Mutating a nanobody against a Sphingobium acyl-CoA dehydrogenase family protein

The target is an acyl-CoA dehydrogenase family protein from Sphingobium: MASQPLSRDATTPSPPPPVSADLLDRITRQLAETAEHYDRSGEFPRANFDLLAREGLIGLTVPRDLGGRGAALSEAIRVLGAVAKGEPSTALILFMTYHYHATPARARNWPQSIYERLAREAVA

The starting nanobody, numbered sequentially along its chain, is: QVQLQESGGGLVQAGDSLRLSCTTSGSTSDIVNMGWFRQAPGEEREFGASIYDGGITNYADSVKGRFTISRDNAKNTVYLQMNSLKAEDTAVYYCAAEDVETALFFGYFAYWGQGTQVTVSS

Every structure and binding outcome here comes from computation rather than measurement.

Does Y52R, in the nanobody's CDR2, affect binding? Result: it seems to, as predicted binding weakens greatly. In the parent, meaning the best design so far, Tyr52 rests against target Gly56. With arginine, the model finds no reliable binding mode, perhaps because a flexible, charged chain is a poor substitute for a ring lying against backbone.

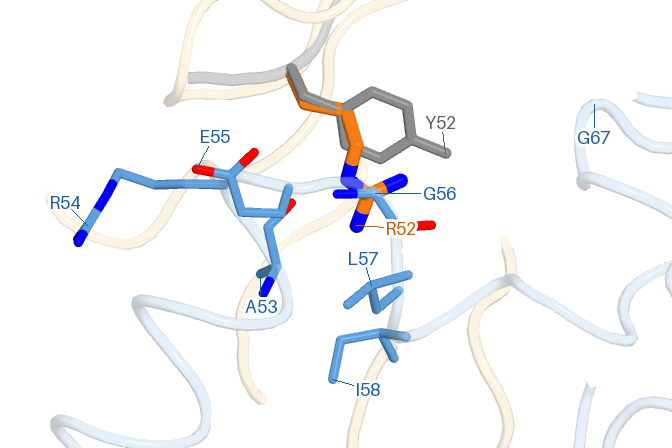
Y52R overlaid on the parent's pose near target Arg54 and Gly56, with the old side chain gray, the new one orange and target residues blue. Here and below, any dashes link polar atoms that lie close in one sampled model; some don't hold up in repeat predictions, and the text doesn't count them.

Is the CDR2 mutant N58D expected to keep, gain or lose binding? Result: it is likely to lose a great deal. The binder's Asn58 only grazes target Gly67 and Gly68, yet the mutant cannot be placed with confidence. Aspartate replaces a hydrogen-bond donor with a negative charge, which may sit badly beside backbone carbonyls.

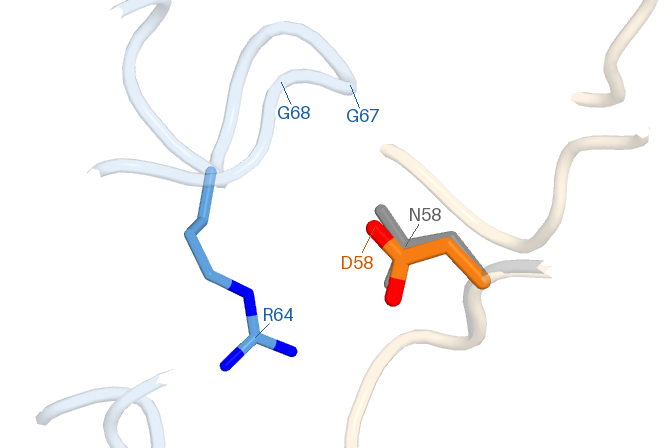
N58D overlaid on the parent's pose, with target Arg64, Gly67 and Gly68.

Is V100Y, in CDR3, harmful or helpful? Result: very harmful, by prediction. Val100 nestles against target Phe49 and Asp50, whereas tyrosine leaves the complex uncertain. The ring may simply need more room than this helix face offers.

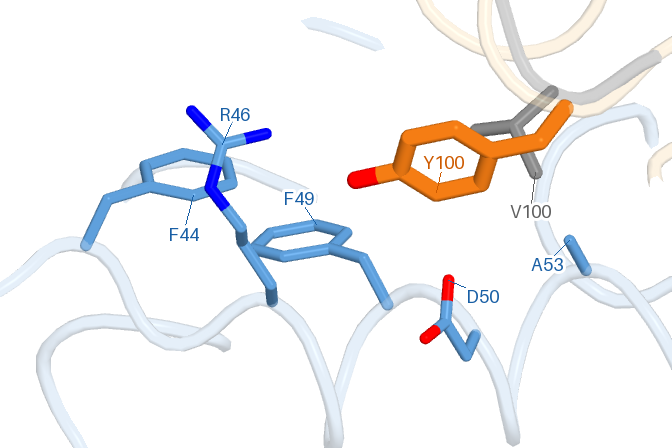
V100Y beside target Arg46, Phe49 and Asp50.

What happens to binding with F109M in CDR3? Result: predicted binding decreases. Phe109 brushes target Leu66 and Gly67, and the methionine mutant has no dependable pose. Such light contact does little to explain the loss.

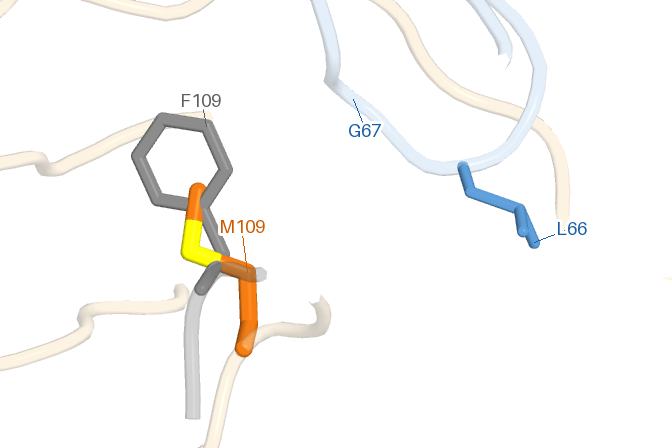
F109M with target Leu66 and Gly67.

Is Y52T bad news for the binder? Result: no, it is predicted to be good news. Where Tyr52 leans on target Gly56, Thr52 sits against target Arg54 and hydrogen-bonds to its backbone. The short hydroxyl-bearing side chain seems well sized for that job. Elsewhere, the binder's Gly54 gives up its own backbone bond to Arg54, while Val100 gains contact with target Arg46. Y52T becomes the parent.

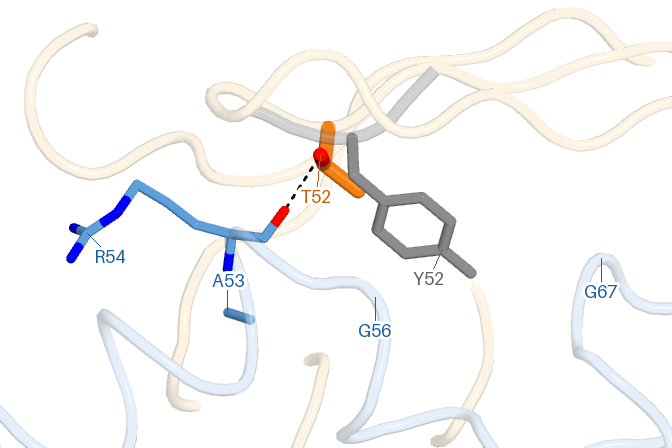
Y52T with target Ala53, Arg54 and Gly56.

Does G54F, in CDR2, change how well the nanobody binds? Result: apparently so, with a steep fall in modelled binding. The binder's Gly54 now just skims target Arg54, and phenylalanine yields no convincing complex. A large ring may crowd the loop's approach to the target helix.

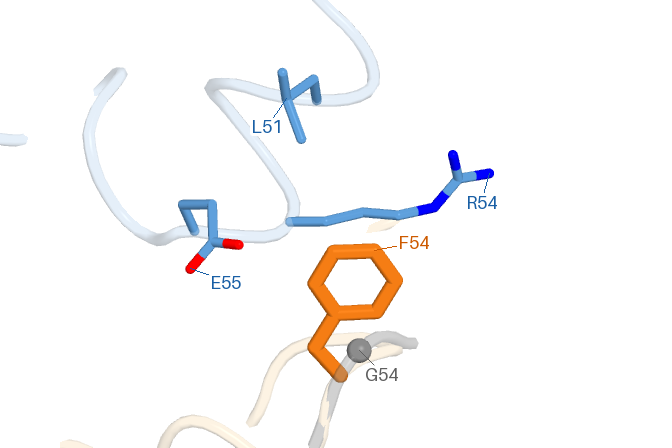
G54F near target Leu51, Arg54 and Glu55.

Should we expect L104F, in CDR3, to keep, gain or lose binding? Result: a large loss is predicted. Leu104 fits against target Phe49 and Ile58, and its backbone hydrogen-bonds to target Thr97. The mutant has no trustworthy pose. Both side chains are hydrophobic, so size or shape is the likelier problem.

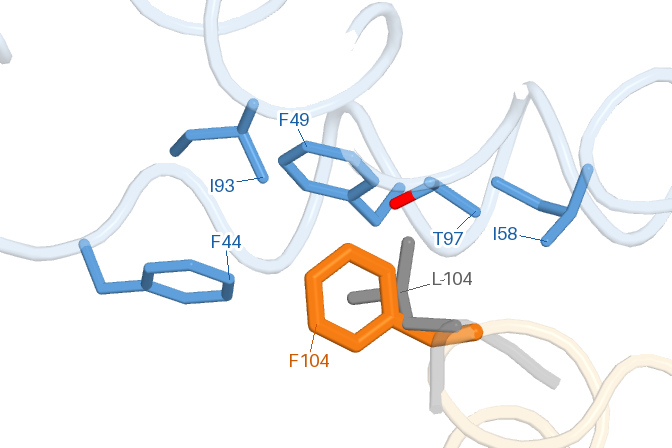
L104F among target Phe49, Ile58 and Thr97.

Does G54V help or harm? Result: it harms predicted binding severely. Glycine's faint contact with target Arg54 again gives way to an uncertain complex. With both valine and phenylalanine failing, binder position 54 may lack room for them, or may need a backbone shape that glycine adopts more easily.

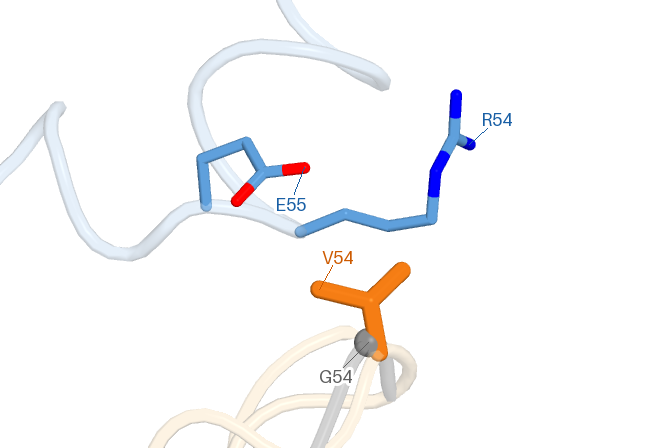
G54V overlaid on the parent's pose, beside target Arg54 and Glu55.

If G107R goes into CDR3, what happens to binding? Result: computed binding increases. The backbone hydrogen bond from Gly107 to target His101 disappears, and Arg107 finds no lasting partner. The gains lie with its neighbors: Phe105 reaches target Ile93, and Tyr108 meets target Gly59 and Val62, although Val100 loses target Asp50. Replacing a flexible glycine may settle the loop into a better shape. The parent is now Y52T/G107R.

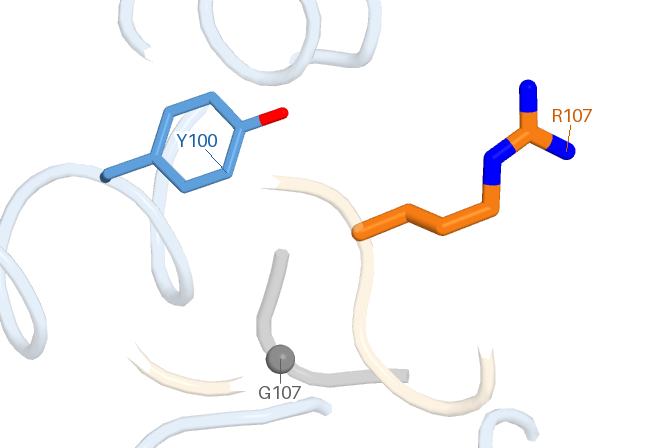
G107R near target Tyr100, with the previous binder overlaid on the new pose.

Is L104F bad news on this new parent? Result: yes, the prediction is very bad news. Leu104 here contacts target Phe49, Ile58 and Thr97 and keeps its backbone bond to Thr97. Phenylalanine again leaves no reliable pose, which strengthens the case that this patch is shaped for leucine.

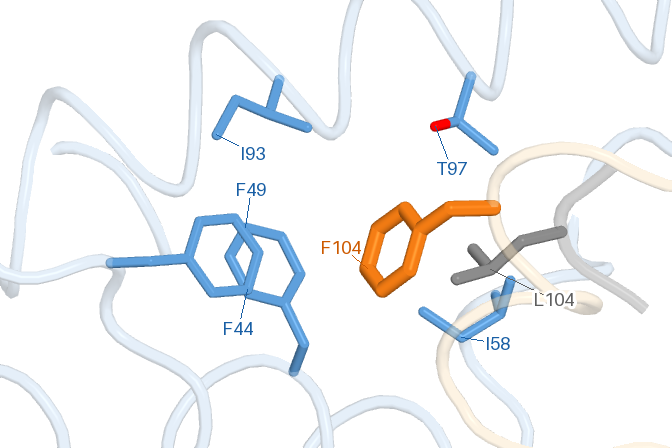
L104F in the Y52T/G107R background, with target Phe49, Ile58 and Thr97.

Does F109L make a difference to binding? Result: it seems to, with predicted binding much weaker. Phe109's light touch on target Leu66 and Gly67 is gone, and Leu109 makes no consistent contact. The binder shifts, so that Val100 regains target Asp50 but framework Asp61 loses its hydrogen bond to the backbone of target Ser14. Since methionine also does poorly, the aromatic ring may help support CDR3.

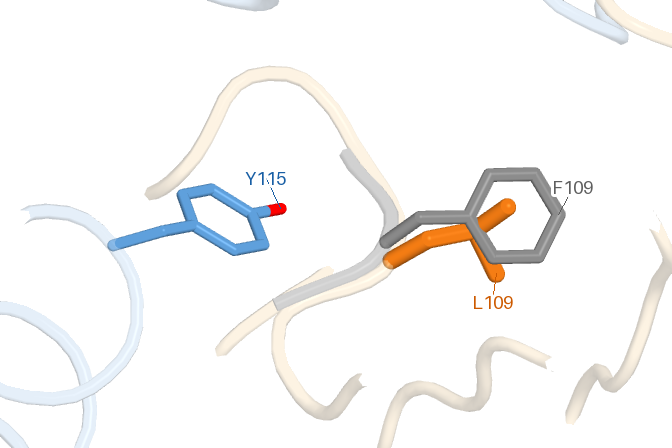
F109L and target Tyr115, with the parent overlaid on the mutant's pose.

Is E101I, in CDR3, likely to keep, gain or lose binding? Result: it is expected to lose heavily. Glu101 has no stable target partner in this parent, yet the isoleucine mutant cannot be confidently positioned. The parent's contacts do not account for this.

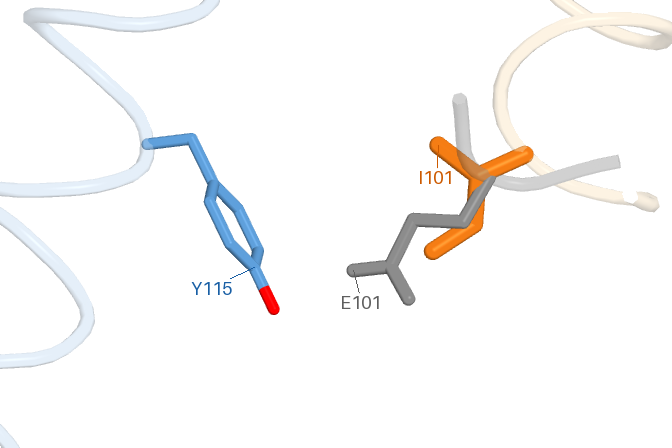
E101I overlaid on the parent's pose, with target Tyr115.

Is N58T harmful or helpful? Result: harmful, according to the model. In this parent, Asn58 hydrogen-bonds to the backbones of target Gly67 and Gly68. Thr58 hardly reaches them, and the binder's Asp61 also loses its bond to the target's Ser14 backbone. Taken with N58D, this suggests that both the reach and the neutral amide of asparagine matter.

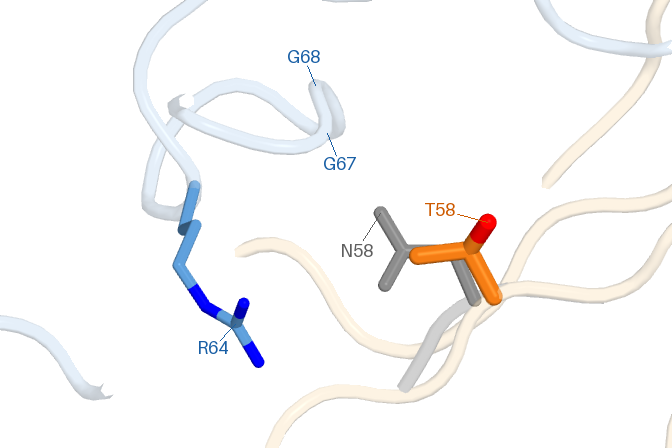
N58T with target Arg64, Gly67 and Gly68.

What does S50N, in CDR2, do to binding? Result: predicted binding goes down. Serine and asparagine both make only glancing contact with target Gly67. The binder's Gly54 recovers its backbone bond with target Arg54, but Asn58 loses its bond to Gly67. The larger side chain may nudge CDR2 into an unfavorable trade.

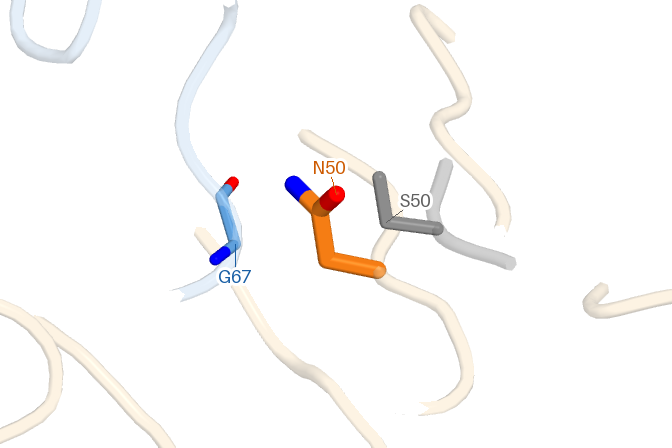
S50N beside target Gly67.

Would T52V be bad news for binding? Result: yes, computed binding is weaker. Thr52 touches target Arg54 and bonds to its backbone, whereas Val52 lies against target Gly56. The binder's Asn58 also loses its bond to target Gly67. Valine is nearly threonine's shape, with a methyl in place of the hydroxyl, so the hydroxyl probably explains threonine's advantage.

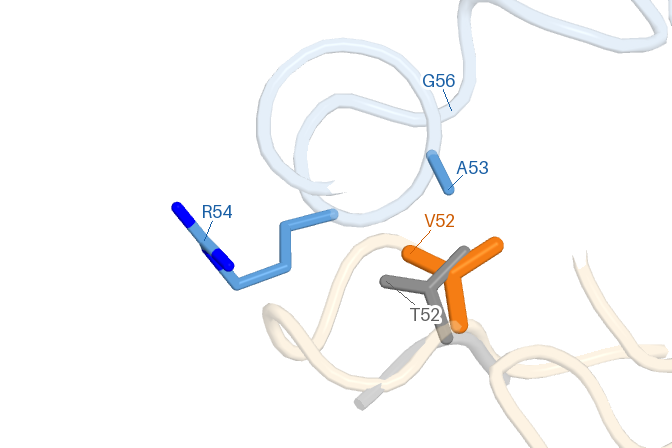
T52V with target Ala53, Arg54 and Gly56.

Does Y108G, in CDR3, affect binding? Result: it seems to, as predicted binding improves. Tyr108 presses on target Gly59, Val62 and Gly67, while Gly108 merely skirts target Val62 and Leu66. In exchange, the binder's Arg107 now lies against target Pro63 and Leu66, and the backbone of Phe106 hydrogen-bonds to target His101, though Phe105 lets go of target Ile93. Removing the ring plausibly lets the neighboring residues settle closer. The mutation is kept.

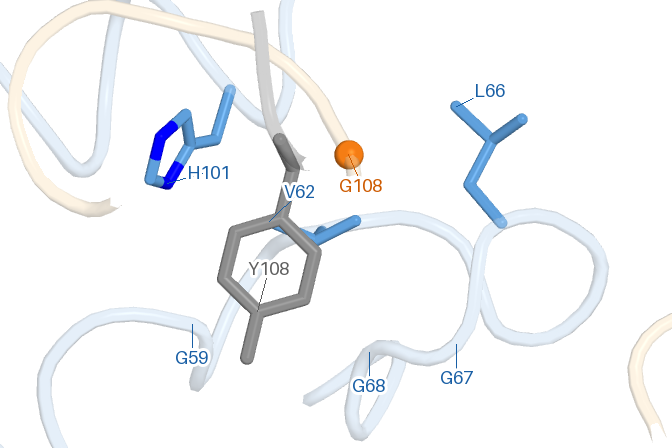
Y108G with target Gly59, Val62, Leu66 and His101.

The best design is Y52T/G107R/Y108G, with a confidently modelled interface and far better predicted binding than the start: QVQLQESGGGLVQAGDSLRLSCTTSGSTSDIVNMGWFRQAPGEEREFGASITDGGITNYADSVKGRFTISRDNAKNTVYLQMNSLKAEDTAVYYCAAEDVETALFFRGFAYWGQGTQVTVSS

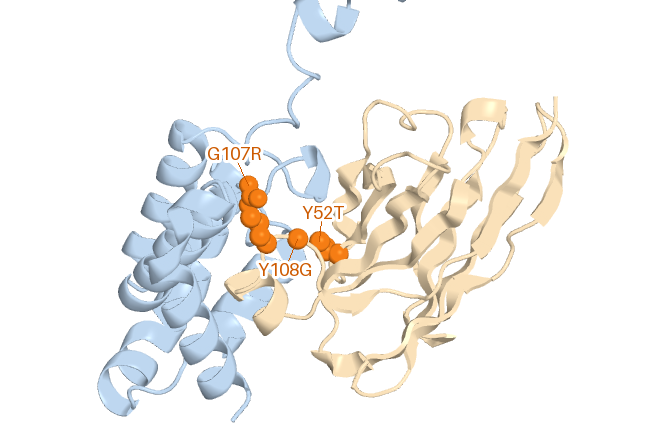
The whole final complex, with the target pale blue, the binder pale orange and the side chains changed by Y52T/G107R/Y108G as orange spheres.

So what does this target want from a binder? In CDR2, the predictions favor neutral polar side chains that bond to target backbone: Thr52 to Arg54, and Asn58 to Gly67 and Gly68. In CDR3, they favor leucine at 104 against target Phe49, Ile58 and Thr97, flanked by backbone bonds from Ala103 and Phe106 to target His101. Arginine at 107 does best with glycine at 108, contacting target Pro63, Leu66 and His101 despite the like charge of target Arg108 nearby. The binder's Glu101 ends up in a salt bridge with target Arg46. The framework, left unmutated, adds Phe37 against target Leu66, Phe47 against target Asp65 and Gly67, and a salt bridge from Asp61 to target Arg64.

The predictions disfavor added bulk at binder positions 50, 54, 100 and 104, arginine or valine in place of the residue at 52, and aspartate or threonine at 58. They also favor keeping Glu101 and Phe109, since a residue that makes little contact with the target can still be costly to replace.